Side-chain replacements in a minibinder against THAP domain containing 4

Our target is THAP domain containing 4 from the elephant shark, Callorhinchus milii, and the sequence may cover just one domain. The site combines a strand near the N-terminus, the helix that follows, nearby loops and the C-terminal end.

Here is the target: MASEPAQTCVHIHPAIEPLWWMLGTWISESPGEGSFPSIRPFTYLEKVQITYVGQPMLNFSFNAFDPDTKKPMHRESGFIRIKPGTNKVAFISAQNTGVVEIEEGEVKDRELTLASQSVNRMSFAKEPHVQQITRTFRLTAEGKLEQTVFMATDQQPLTQHLHITYTRSP

And here is the starting design, a 79-residue minibinder: GLKVKIYKTPNQVFIFIDYTVDDGDTIYVFVMITNLEPGKEVTVKIELDGDDLTITVGEDKDYTVTKNDVEVKVSVEEN

Predicted starting complex, target first:
Amino acid sequence: MASEPAQTCVHIHPAIEPLWWMLGTWISESPGEGSFPSIRPFTYLEKVQITYVGQPMLNFSFNAFDPDTKKPMHRESGFIRIKPGTNKVAFISAQNTGVVEIEEGEVKDRELTLASQSVNRMSFAKEPHVQQITRTFRLTAEGKLEQTVFMATDQQPLTQHLHITYTRSP
Amino acid sequence: GLKVKIYKTPNQVFIFIDYTVDDGDTIYVFVMITNLEPGKEVTVKIELDGDDLTITVGEDKDYTVTKNDVEVKVSVEEN
């Protein structure tokens, strides 16, 4: 079906312009890949919503699903803040695993690179405990969002854990 | 003053507008156009503080911006 161009017009805080490329609803292009030395390799589908909230920050939600059963898997939500007038970014996240963490880094062009500054967790979080997270978001030349996540636990050094590519919903 | 930045992907156009009004305040507006067929021109009309802006975006970096029917200079950001 042919469709008309759709337009969204909002007043924005100028500080979020370096993150413009992250805005939207994103659907996994193909299942993401998860692996870690202590777990079986797996795949997942994921819907990402990244929205403007009227301040120098974006709100995000990541909602993963089993590719076969569509049952919920990992969930993560929070804020991506930027220091006005700079490229310095904080990624503030709460996960359904009971982990709460803050990552910081920089945005340049269409790439955001982040490393954890603090990782905390609920008292009954399962072992092995996450100790460090790094991640990269990048907009490809084709207009797709890529996310790569590295993770360290009390039992494993920093190792690539997740990789996924999304297409922006119309 | 008026400052416009236009970013384009194959199917989307992103427009950032910095409009400084007579009293020195600046209005910042973001326009996102989706479902754009590659190569198809799109025209956006916006009213800001009593002024009419018309932005036409064609293929590649081919664009025009008018303020109250007067063409104005714009900047284009690239990767």

Every structure here is computed, and every effect on binding is a judgment drawn from a model's assessment of the interface, with nothing measured. Each step alters the best design so far, the incumbent, and is compared with it.

We begin in the binder's third strand with Thr34→Trp. The threonine makes a backbone hydrogen bond with target Ala6. Predicted binding is about the same, so threonine stays. Tryptophan keeps the bond and lies against target Ala6, Arg168, Ser169 and Pro170, a reminder that added contact need not bring a benefit.

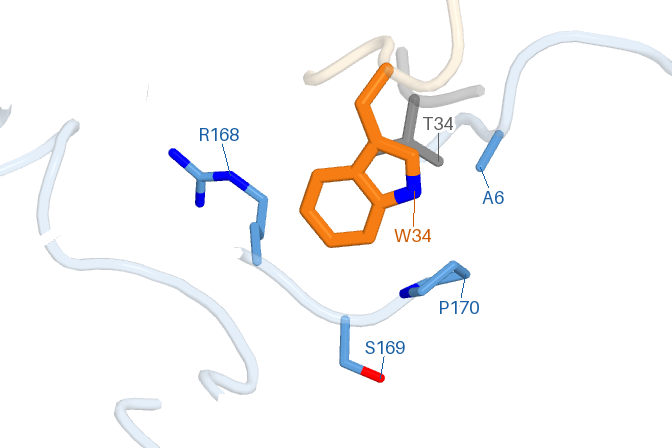
Thr34→Trp, with the old side chain in gray, the new one in orange, and target Ala6, Arg168, Ser169 and Pro170 in blue. Each close-up shows one of several predicted models, with close polar atoms joined by dashes; the text follows the consensus of the predictions, so the two can differ.

On the same strand comes Phe30→Tyr. The phenylalanine pairs its backbone with target Val10 and touches target Ile12 and Leu23. The calculation has no real preference, and the incumbent stands. Tyrosine keeps the pairing and the Ile12 and Leu23 contacts, so its hydroxyl seems to add little.

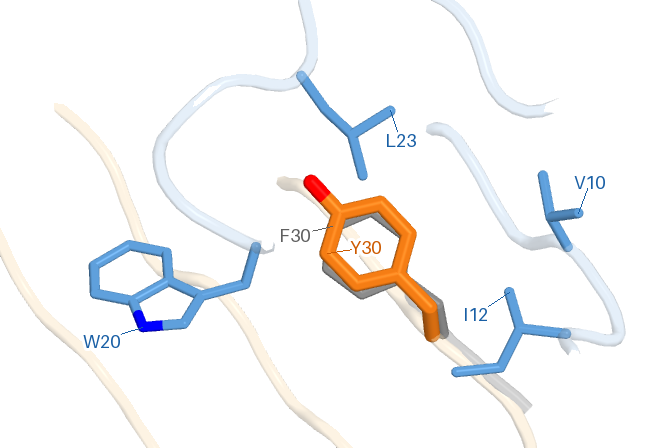
Phe30→Tyr beside target Val10, Ile12, Trp20 and Leu23.

In the second strand, Phe14→Tyr changes a ring that rests on target Trp20 and Arg168. This is computed to be roughly neutral and is not kept. Tyrosine holds both contacts and adds a hydrogen bond to Arg168, which may only repay the cost of giving up bonds to water.

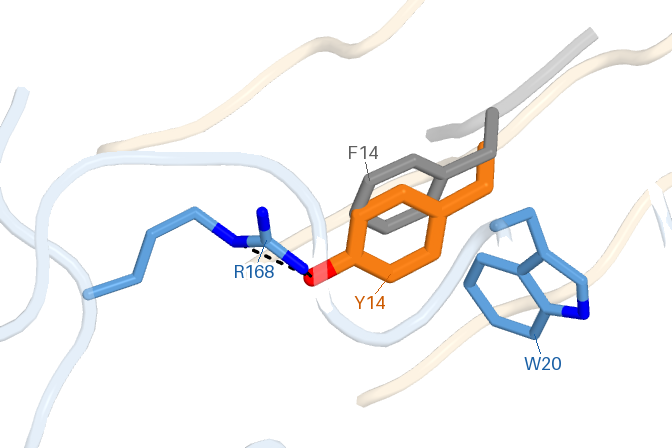
Phe14→Tyr with target Trp20 and Arg168.

Next is Phe30→Leu, replacing the ring that lies against target Val10, Ile12 and Leu23. Predicted binding is much stronger, and this becomes the incumbent. Leucine keeps the backbone bond to Val10 but packs only against Ile12. Elsewhere, binder Tyr7, Thr9 and Met32 gain packing with target Glu17, Trp20 and Thr8, respectively. Perhaps a hydrophobic side chain smaller than either ring lets the whole sheet settle closer.

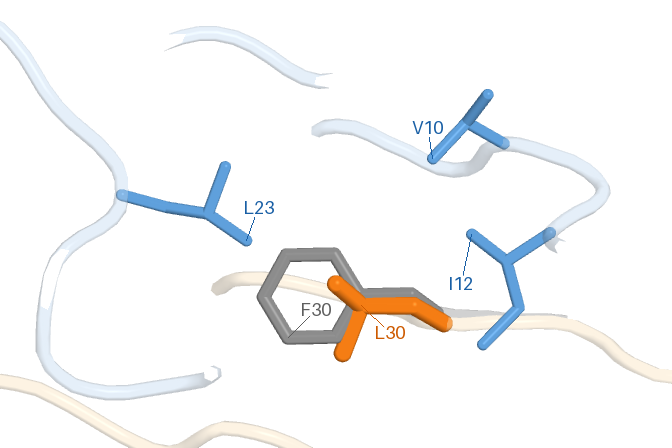
Phe30→Leu with target Val10, Ile12 and Leu23.

Now we take two replacements together, Lys3→Glu and Thr34→Ile. The lysine has no lasting target contact, while the threonine pairs with the backbone of target Ala6. The combination is strongly disfavored by the calculation and is dropped. The model cannot place this binder reliably, so contacts offer no explanation, and we cannot assign blame to either replacement.

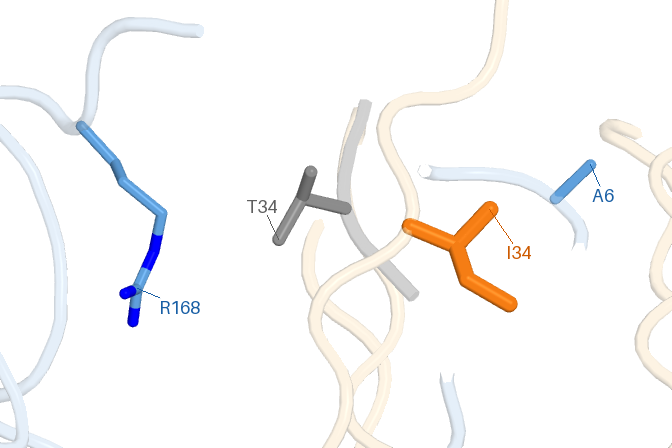
Thr34→Ile with target Ala6 and Arg168.

Another pair is Lys8→Arg and Asn79→Asp. The lysine has a backbone hydrogen bond to target Arg110, and the asparagine only grazes target Trp20 and Arg110. Predicted binding hardly moves, leaving the incumbent in place. The aspartate forms a salt bridge with Arg110, but binder Arg8 merely brushes that residue, and binder Lys5 loses its packing against target Glu17. Gains and losses may cancel.

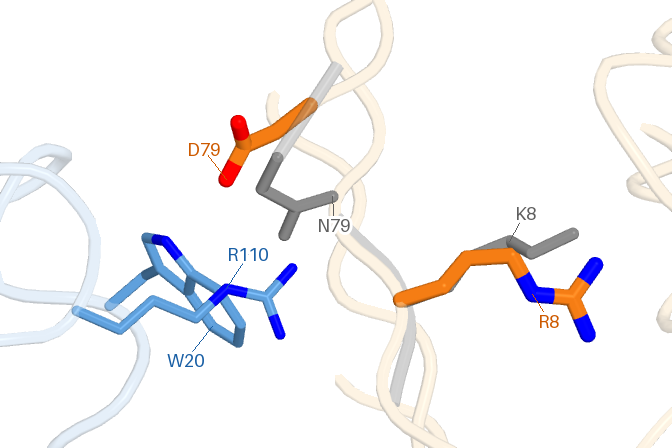
Asn79→Asp and Lys8→Arg with target Trp20 and Arg110.

The next step combines Lys5→Asp and Phe16→Asn. The lysine forms a salt bridge with target Glu17, and the phenylalanine sits against target Ile12, Glu17 and Trp20. This pair is computed to be highly unfavorable and is set aside. No dependable bound arrangement emerges. Repulsion from Glu17 and the loss of a hydrophobic ring are both plausible causes, which this step cannot separate.

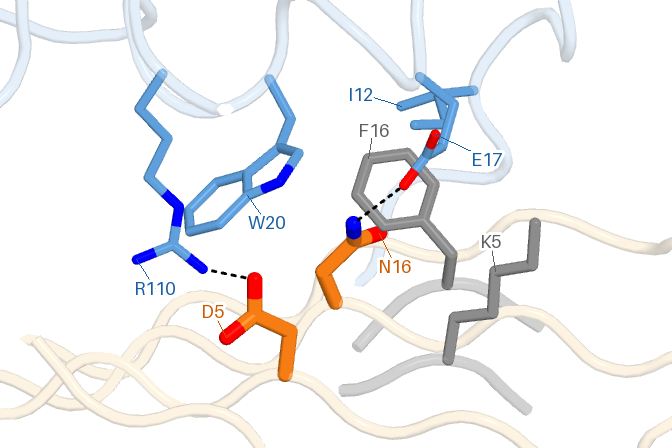
Phe16→Asn and Lys5→Asp with target Ile12, Glu17, Trp20 and Arg110.

Back on the third strand, Val29→Trp replaces a residue touching target His11. Predicted binding is weaker, so valine remains. Tryptophan spreads over target Cys9, Val10 and His11, and binder Phe16 picks up target Ile16. These added contacts do not explain the decline, though the bulk may strain the strand pairing.

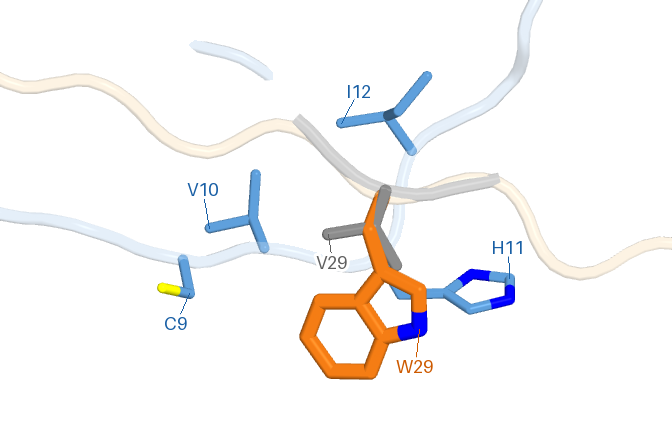
Val29→Trp alongside target Cys9, Val10, His11 and Ile12.

In the first strand we have Tyr7→Trp. The tyrosine hydrogen-bonds to target Glu17 and leans on both it and target Trp20. The calculation heavily disfavors the change, and we keep tyrosine. The new ring touches target Trp20 and Leu139 but leaves Glu17, while binder Thr9 and Leu36 lose target Trp20 and Pro5, respectively. Tyrosine probably suits this spot by offering a ring and a well-placed hydrogen bond together.

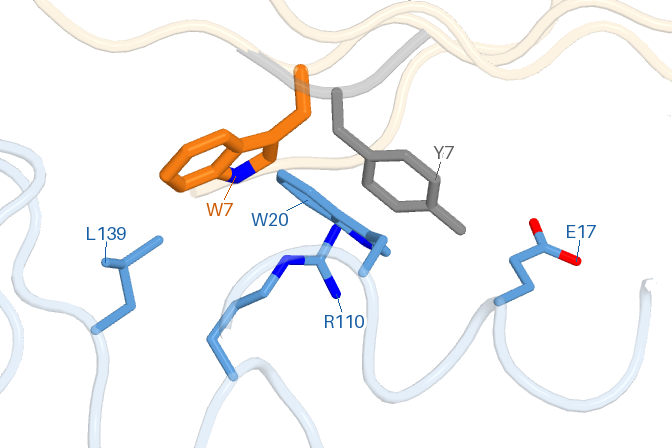
Tyr7→Trp among target Glu17, Trp20, Arg110 and Leu139.

Nearby, Lys5→Arg replaces the lysine that both packs against target Glu17 and pairs with its charge. The replacement is computed to be favorable, giving a new incumbent. Arginine retains the salt bridge without the packing. Its broad guanidinium group may meet the carboxylate with better geometry.

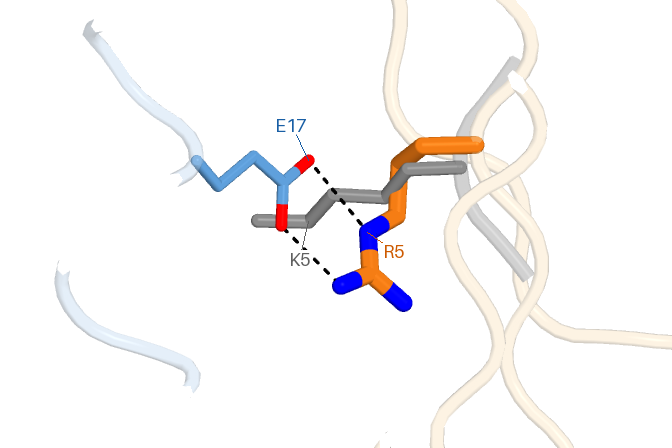
Lys5→Arg with target Glu17.

We turn to Tyr28→Leu with Lys45→Thr. The tyrosine pairs its backbone with target Ile12 and covers that residue and target Pro14, while the lysine just reaches target Gln7. Predicted binding is far weaker, and neither is retained. Leucine preserves the tyrosine's contacts and adds target Glu17, and the threonine has no steady partner. However, binder Tyr7 loses its hold on Glu17, and binder Thr9 leaves target Trp20. That disturbance along the helix may be the cost, although neither replacement is tested alone.

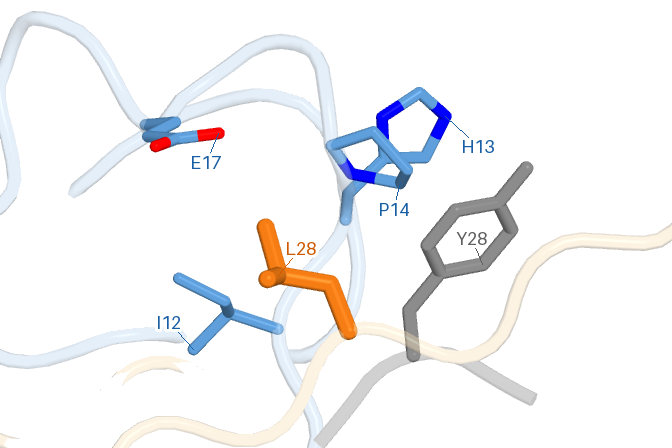
Tyr28→Leu with target Ile12, His13, Pro14 and Glu17.

Then come Gln12→Asp and Val70→Glu. The glutamine lies against target Arg168 and hydrogen-bonds to it, whereas the valine sits in a loop without consistent target contact. The pair is favored by the calculation, and both enter the incumbent. Aspartate stays against Arg168 and now forms a salt bridge, while the glutamate finds no regular partner. The salt bridge is an attractive explanation, but its contribution is not isolated.

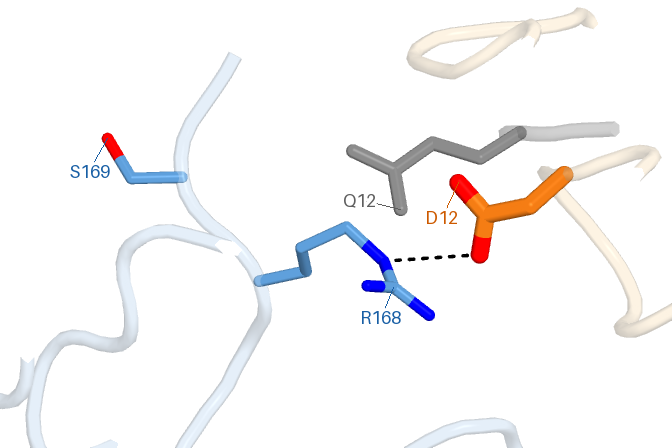
Gln12→Asp with target Arg168 and Ser169.

Ile33→Val shortens a third-strand side chain that touches target Pro5. There is little change in predicted binding, so isoleucine stays. The new valine contacts target Gln7 instead, as does binder Val44, in what looks like an even trade.

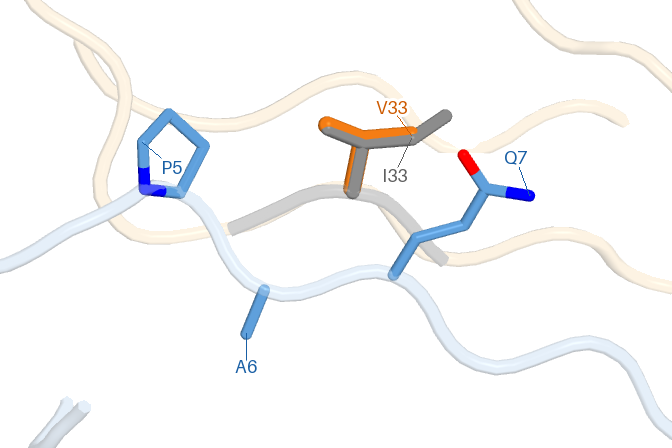
Ile33→Val near target Pro5, Ala6 and Gln7.

With Leu30→Arg, we revisit the residue that bonds to the backbone of target Val10 and rests on target Ile12. The result is computed to be very unfavorable, and leucine is kept. The model finds no convincing placement for the binder. Presumably a long, charged side chain is poorly accommodated in this hydrophobic patch.

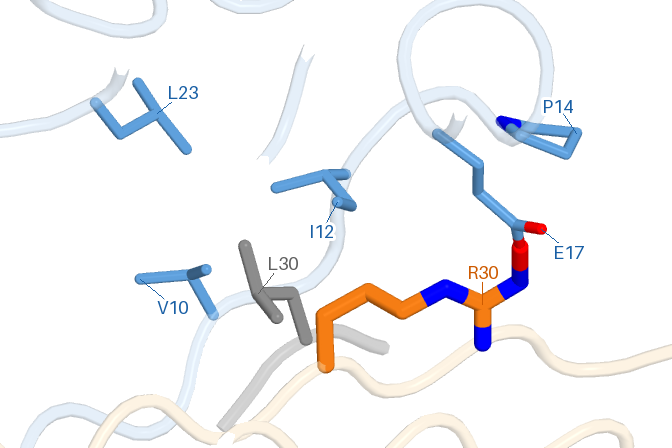
Leu30→Arg with target Val10, Ile12, Pro14, Glu17 and Leu23.

Consider now Phe14→Pro with Asn35→Ser. In the incumbent, the phenylalanine contacts target Trp20, Leu23 and Arg168, and the loop asparagine touches target Pro170. Predicted binding is much weaker, and both are discarded. Proline retains only Trp20, and serine skims the target's two ends. Binder Met32 shifts from target Thr8 to Trp20, binder Val31 loses target Gln7, and target Arg110 gains a hydrogen bond from binder Asn79 while losing one with binder Lys8. Proline lacks both the aromatic ring and the backbone NH a strand uses, making it a likely culprit, though serine may contribute.

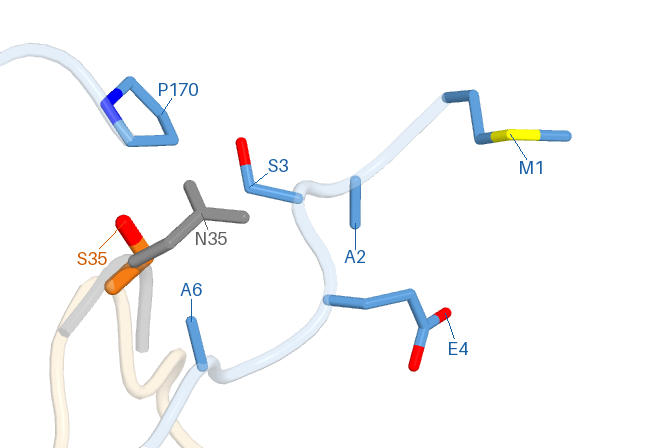
Asn35→Ser with target Met1, Ala2, Ser3, Glu4, Ala6 and Pro170.

The best design in this series carries Phe30→Leu, Lys5→Arg, Gln12→Asp and Val70→Glu. Its predicted binding is much stronger than that of the start, and its interface is modelled with confidence.

Its sequence is: GLKVRIYKTPNDVFIFIDYTVDDGDTIYVLVMITNLEPGKEVTVKIELDGDDLTITVGEDKDYTVTKNDEEVKVSVEEN

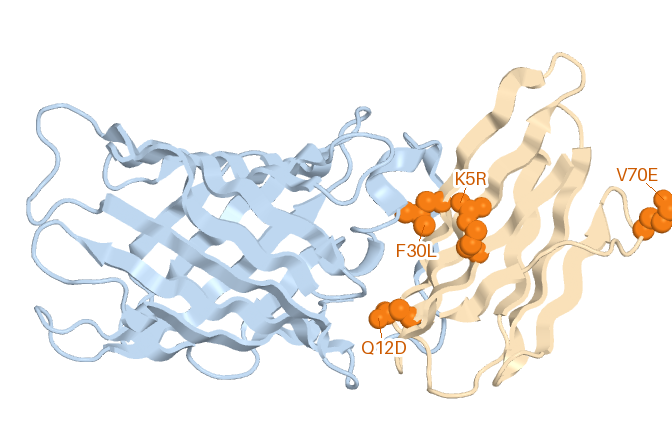
The whole final complex, with the target in pale blue, the binder in pale orange, and side chains that differ from the start as orange spheres.

So what does this target want? The predictions favor a binder strand whose positions 28, 30, 32 and 34 pair with the backbone of target Ile12, Val10, Thr8 and Ala6. At binder position 30 they prefer a medium-sized hydrophobic side chain, leucine, over an aromatic ring or arginine. Facing the target's helix, they favor arginine at 5 and tyrosine at 7, both engaging target Glu17. They also support aromatic rings at binder positions 14, 16 and 28, and aspartate at 12 beside target Arg168, though that evidence comes mostly from paired replacements.

The calculations argue against tryptophan at binder positions 7 and 29, positive charge at 30, and changes that pull binder Tyr7 off target Glu17. They give little reason to add bulk or hydrogen bonds simply to make more contacts.